Edits to a nanobody modelled against a DUF3658 domain-containing protein

The target was a DUF3658 domain-containing protein from Bacillaceae.

Target sequence: MIYEKQRGDQSPLTQQEREHYEKEWHSLTENKETLRIWRNGTVEGVPEEYFDDLIINRAKKLHGKRKTNEFFKSLRLIGDVLGQIHLDQYISDTFINYRLKKMIENGIFEMEGSLEAMRLYSVRLKQ

Starting nanobody, numbered sequentially along the chain: QVQLVESGGGLVQPGGSLRLSCAASGIDFDVLAMGWYRQAPGKQRELVARSLSDGDTIYADSVKGRFTISRDNDKSTVYLQMNSLKPEDTAVYYCNILLILDGTGEFEHSWGQGTQVTVSS

The predicted pose of the binder on its target:
């Protein structure tokens, strides 16, 4: 079982399963940026930045819907990204938050608040 | 503490229509995404349709043009209008809601118990 033994059952992922996938994603990022995804019934390695464009596109949509370049809560963006990613990928909110923090460091997003927790900061696309 | 009430499943002839409903209730939550998954016997659960917080919708290719997802945020309810039903649409349909638990800020998927849709002559 590559990353999930019971993907096809009707139960939601348990907290233990979620924690397992979070640890697995951290291990993959330490292994020089190889993110494992599900595609066509197989696991494929991709760069850890694989979802970055999706995150940016969701942020553009949030700015466009609001017709402003105002800050919005990070939880809104992370939640919309999680909502778009199919459950068969099982990408954690912690991983998306990690990527968002990297994009803040790289000047793609601006932030206000505290990066100590997802609920404590807001972001906007720089420009 | 979040409760999901699903309704609207049943037996219908090919070409018929059904409307599924899923109402969410419970203590303070912020609903970010709402949608429907389905699982046919012997198959893996698959996404049918999802409505994101910004109003965008996502559909499986097999249902595009036939199914329509909508939501009523005042009632915390998501609907799936299923038209032109085919025998291949026979499955248990599950409501799924992605939400932020207010006191903790944690994301959680909440699932309904499922409702059977059967399309048969």
């Amino acid at each position: 079982m590559i990353y999930e033994k019971q993907r096809g059952d009707q139960s939601p992922l348990t907290q233990q399963e979620r924690e397992h996938y979070e640890k697995e994603w951290h291990s993959l990022t330490e292994n020089k940026e190889t993110l494992r995804i599900w595609r066509n019934g197989t696991v494929e390695g991709v760069p850890e930045e694989y979802f970055d464009d999706l995150i940016i596109n969701r942020a553009k949509k949030l700015h466009g819907k609001r017709k402003t370049n105002e800050f919005f809560k990070s939880l809104r963006l992370i939640g919309d990204v999680l909502g778009q990613i199919h459950l068969d990928q099982y990408i954690s909110d912690t991983f998306i938050n990690y990527r968002l923090k990297k994009m803040i460091e790289n000047g793609i997003f601006e932030m206000e608040g505290s990066l100590e927790a997802m609920r404590l900061y807001s972001v906007r696309l720089k420009q | 503490q979040v409760q999901l009430v699903e309704s609207g499943g049943g037996l219908v002839q090919p070409g018929g229509s059904l409307r599924l409903s899923c109402a969410a209730s419970g203590i303070d939550f912020d609903v970010l995404a709402m949608g429907w998954y389905r699982q046919a016997p012997g198959k893996q659960r698959e996404l049918v349709a999802r409505s994101l917080s910004d109003g965008d919708t996502i559909y499986a290719d097999s249902v595009k043009g036939r199914f329509t997802i909508s939501r009523d945020n005042d009632k915390s309810t998501v609907y799936l209008q299923m038209n032109s039903l085919k025998p291949e649409d026979t499955a248990v349909y599950y409501c799924n809601i992605l939400l932020i638990l207010d006191g903790t800020g944690e994301f959680e998927h909440s699932w309904g118990q499922g409702t059977q849709v059967t399309v048969s002559s």

All structures and binding changes described here were computed, not measured.

The first variant, D30K/L32F, altered CDR1, where Asp30 grazed target Arg76 and Leu32 packed on target Gly79. It was superior to the starting design by the score and became the template. Lys30 still only grazed Arg76, and Phe32 made no steady contact. The pose shifted, giving binder Ser53 and Asp54 backbone hydrogen bonds to target Arg76 and Asp80, at the cost of some packing elsewhere. The gain may have come from this repositioning, but neither edit could be credited alone.

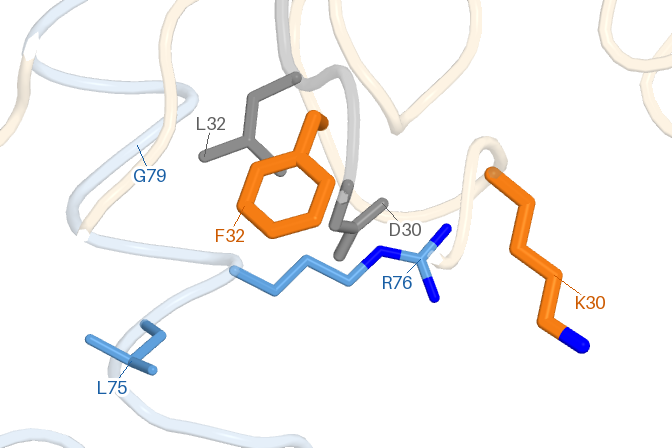
D30K/L32F near Leu75, Arg76 and Gly79, with old side chains in gray, new ones in orange and target residues in blue. Here and below, any dashes link polar atoms that lie close in one sampled model; the text goes by what most predictions agree on, which may be fewer bonds.

L52R replaced a CDR2 leucine that packed on target Arg58, Asp80 and Gly83. The edit was predicted to be severely damaging, and no reliable pose emerged. A long, charged side chain may have fitted poorly here, particularly beside the positive Arg58.

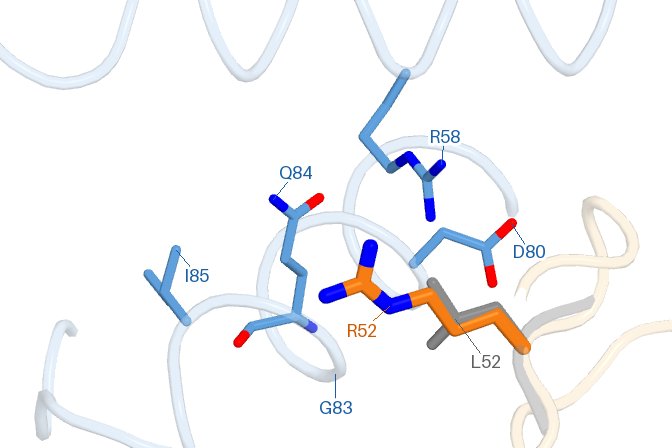
L52R overlaid on the template pose, with target Arg58, Asp80 and Gly83.

Ile58 of CDR2 lay against target Gln84 before the edit I58N. This variant was computed to be unfavorable. Asn58 only brushed target Leu87, and in the shifted pose binder Asp54 lost its hold on target Leu62 and Asp80. The polar amide probably made a poorer packing surface than isoleucine.

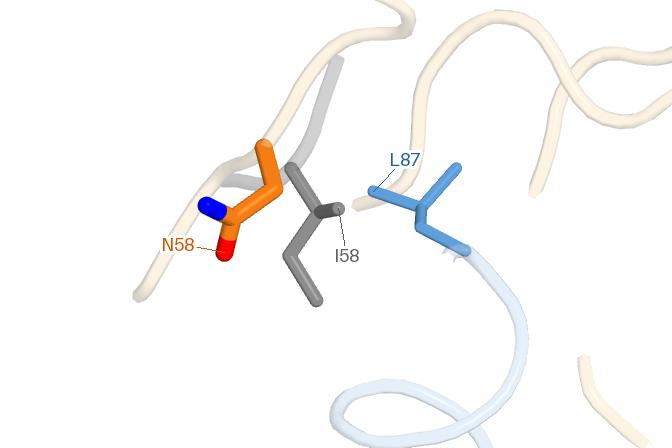
I58N beside target Leu87, with the template overlaid on the new pose.

In CDR3, L98F enlarged a residue that rested on target Leu82. It was predicted to be tolerated, without clear gain, and the template was kept. Phe98 reached both Leu82 and Gly83 of the target, but binder Phe107 lost contact with Leu82, so the changes may have cancelled out.

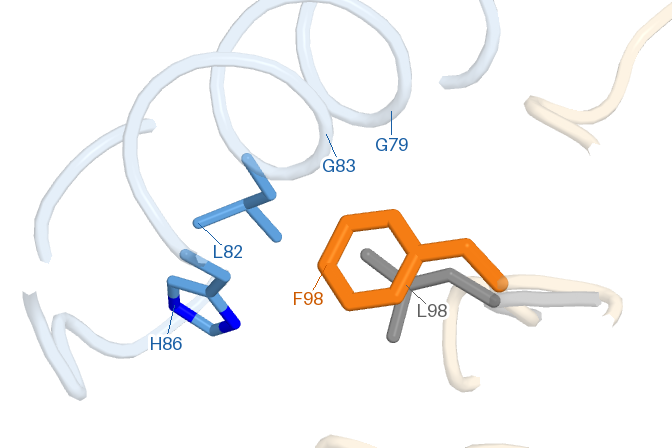
L98F near target Leu82 and Gly83, with the template overlaid on the new pose.

L52F returned to the leucine lying against target Arg58, Asp80 and Gly83. The variant was far inferior by the score and could not be placed with confidence. Since arginine and phenylalanine both fared badly, limited room seemed a likelier explanation than charge alone.

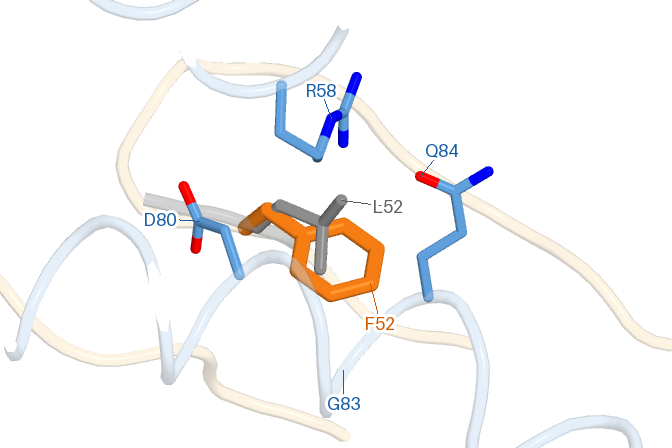
L52F overlaid on the template pose, with target Arg58, Asp80 and Gly83.

D102P changed a CDR3 aspartate in only marginal contact with target Arg119. The edit was computed to be roughly neutral and was not retained. Pro102 made no lasting contact. As the pose moved, binder Phe32 and Tyr37 gained packing while Ser53 lost backbone hydrogen bonds to target Arg76 and Asp80, apparently an even exchange.

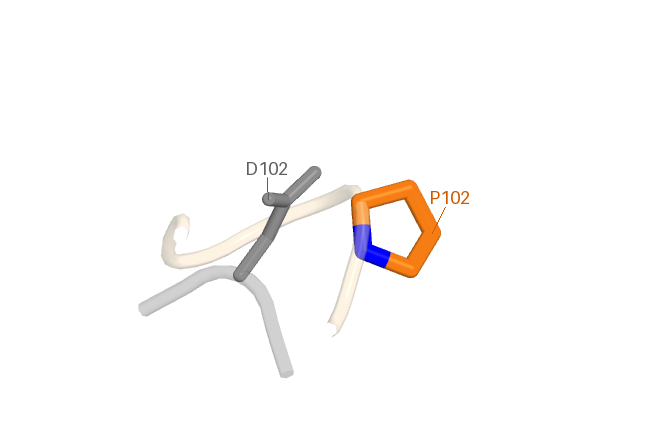
D102P, with the template overlaid on the new pose and no target residue near enough to be drawn.

G105D added a side chain to CDR3 where glycine had skimmed target Asp93, Thr94 and Met118. It was predicted to be advantageous and entered the template. Asp105 packed on target Met118 and Arg119, hydrogen-bonded to their backbone and formed a salt bridge with Arg119. A short carboxylate can accept backbone hydrogen bonds while pairing with a positive charge, which probably anchored the loop.

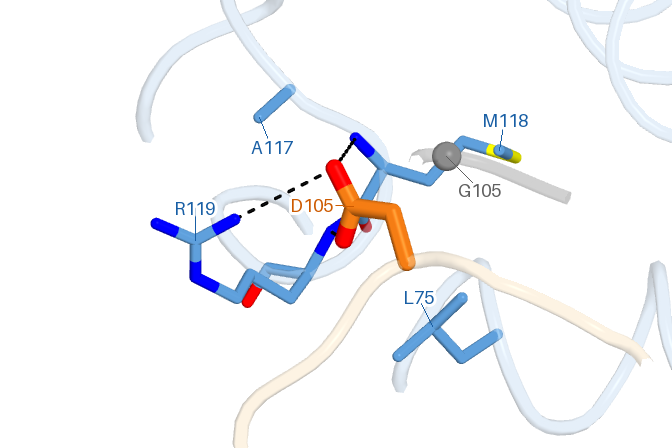
G105D with target Ala117, Met118 and Arg119.

D56K/D105L replaced two aspartates: Asp56 of CDR2, salt-bridged to target Arg58 and Lys61, and Asp105, bound to target Met118 and Arg119. The pair was computed to be strongly unfavorable, leaving no dependable pose. Lysine would bring positive charge to a basic patch, and leucine could not make the polar bonds of Asp105, but their separate effects were unresolved.

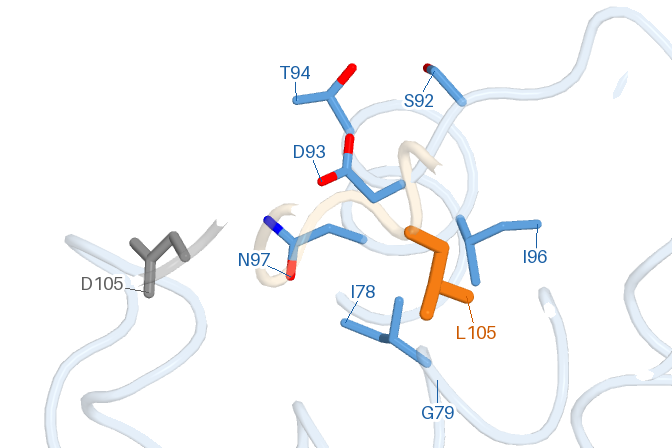
D105L overlaid on the template pose, with target residues including Ser92, Asp93 and Thr94.

In S53G/T104S, the original CDR2 serine hydrogen-bonded to target Arg76 and Asp80, while the CDR3 threonine lightly touched target Leu75 and Arg119. By the score, this variant was inferior. Gly53 kept only faint contact with its partners, and Ser104 grazed Arg119. Loss of the Ser53 hydroxyl was a plausible cause, although that edit was not tested alone.

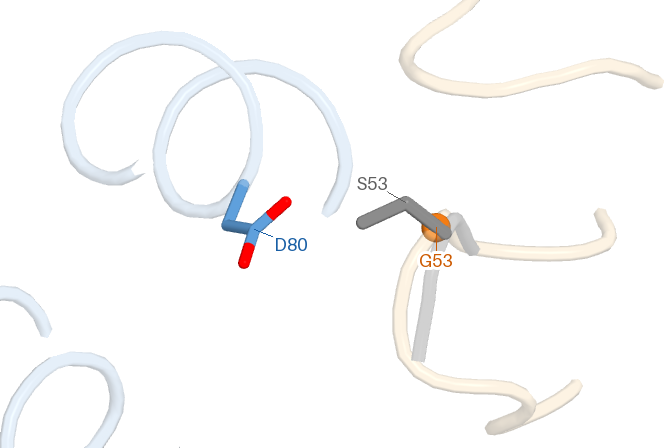
S53G beside target Asp80, with the template overlaid on the new pose.

D105T exchanged only the aspartate bound to target Met118 and Arg119. It was predicted to be damaging. Thr105 found no steady partner, the pose shifted, and binder Phe107 came away from target Leu75, Ile78 and Gly79. A neutral hydroxyl apparently could not replace the carboxylate, whose bonds may also have helped seat Phe107.

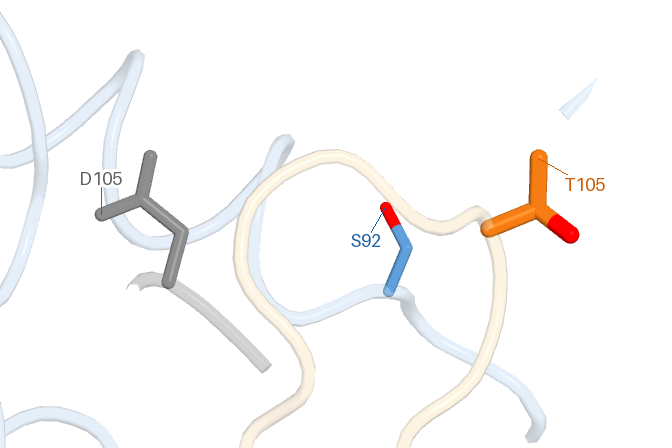
D105T near target Ser92, with the template overlaid on the new pose.

F107W enlarged the CDR3 ring that packed on target Leu75, Ile78, Gly79, Leu82 and Asp93. The computed effect was highly unfavorable. Trp107 touched the same residues, so the contacts did not explain the result. The larger indole may have strained a site better sized for phenylalanine.

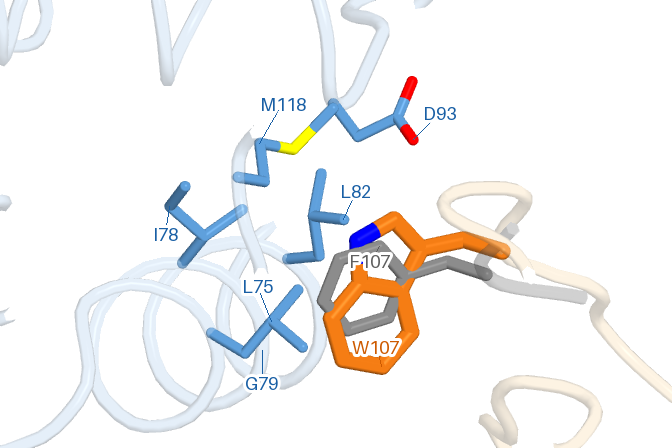
F107W among target Leu75, Ile78, Gly79, Leu82 and Asp93.

F32T revisited Phe32 of CDR1, whose contacts varied between models and here included packing on target Arg76 and Gly79. The edit was predicted to be very damaging. Thr32 scarcely reached Gly79, suggesting that a small polar residue could not cover the helix surface as the ring had.

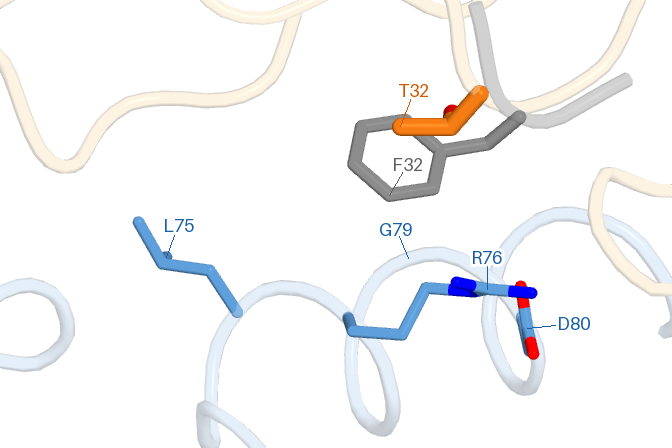
F32T with target Leu75, Arg76, Gly79 and Asp80.

E106R reversed the charge of a CDR3 glutamate that had no steady target contact. The variant was computed to be favorable and became the template. Arg106 packed on target Asp93 and Thr94 and formed a salt bridge with Asp93, while binder Ile100 and Phe107 gained contact with target Met118. Placing a positive rather than a negative charge near Asp93 probably drew the loop closer.

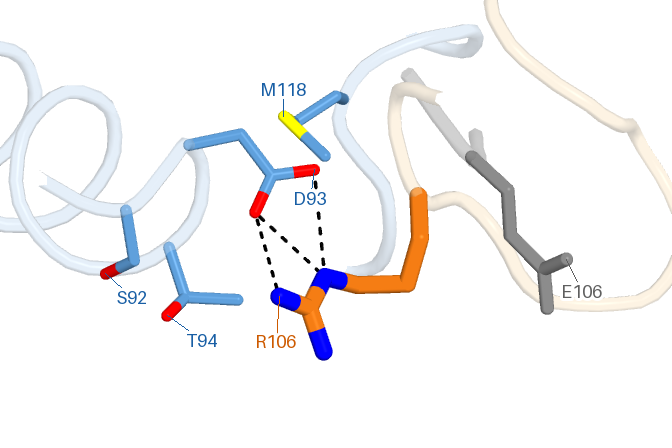
E106R with target Ser92, Asp93, Thr94 and Met118.

F29S/R50Q combined edits to Phe29 of CDR1, which had no consistent target contact, and Arg50 of CDR2, which packed on target Gly83 and hydrogen-bonded to its backbone. The result was markedly inferior by the score. Ser29 also stayed clear of the target, Gln50 kept the hydrogen bond but not the packing, and binder Leu52 lost contact with target Arg58 and Asp80. Either the shorter residue at 50 or weaker internal support for CDR1 could have been responsible.

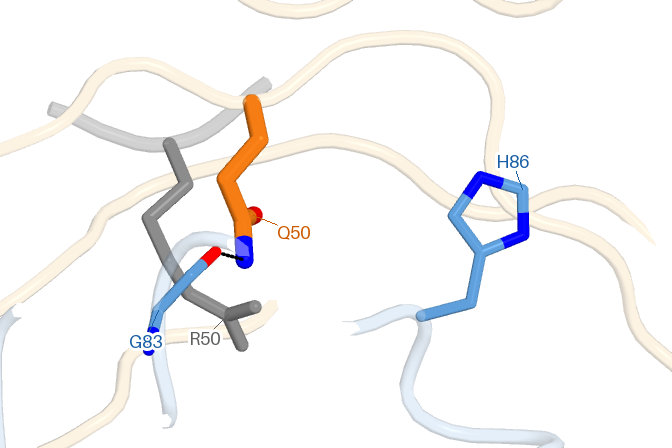
R50Q with target Gly83 and His86.

H109I replaced a CDR3 histidine that lightly touched target His86. It was computed to be unfavorable. Ile109 only skimmed target Leu87, and the shifted pose cost binder Arg50 its packing on target Gly83 and Leu52 its packing on target Arg58 and Asp80. The effect therefore seemed indirect.

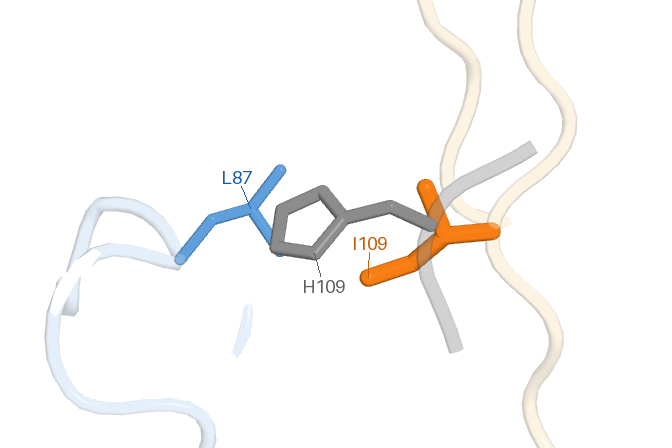
H109I near target Leu87, with the template overlaid on the new pose.

The best design carried D30K/L32F/G105D/E106R. It was far superior to the start by the score and had a confidently predicted interface.

Final sequence: QVQLVESGGGLVQPGGSLRLSCAASGIDFKVFAMGWYRQAPGKQRELVARSLSDGDTIYADSVKGRFTISRDNDKSTVYLQMNSLKPEDTAVYYCNILLILDGTDRFEHSWGQGTQVTVSS

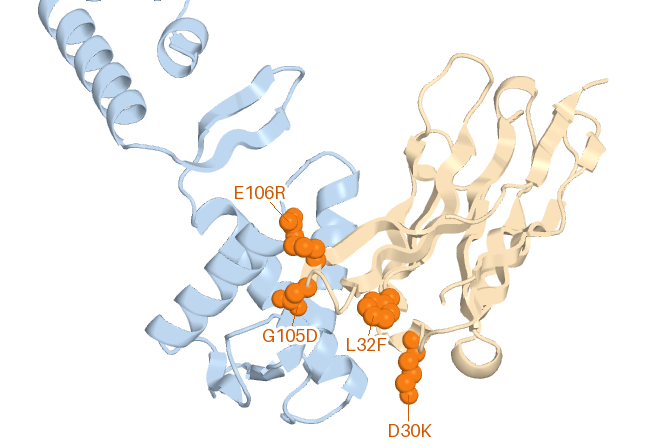
The final complex, with the target in pale blue, the binder in pale orange and side chains that differ from the start as orange spheres.

Overall, the predictions favored nonpolar side chains of fitting size along the target helix running from Leu75 to Leu87. These were binder Phe107 across Leu75, Ile78, Gly79 and Leu82, Leu52 by Asp80 and Gly83, Ile58 by Gln84 and Leu87, and Phe32, finally against Leu75. Position 98 accepted leucine or phenylalanine.

Around this core, the models favored complementary charges: binder Asp105 at target Arg119 and the adjoining backbone, Arg106 at target Asp93, and Asp54 and Asp56 at the basic patch formed by target Arg58 and Lys61. Binder Ser53 and Arg50 supplied hydrogen bonds, though edits to these and to Asp56 were examined only in pairs, and Asp54 was never varied. The predictions argued against larger residues at binder positions 52 and 107, small polar ones at 32 and 58, loss of the carboxylate at 105, and isoleucine in place of His109.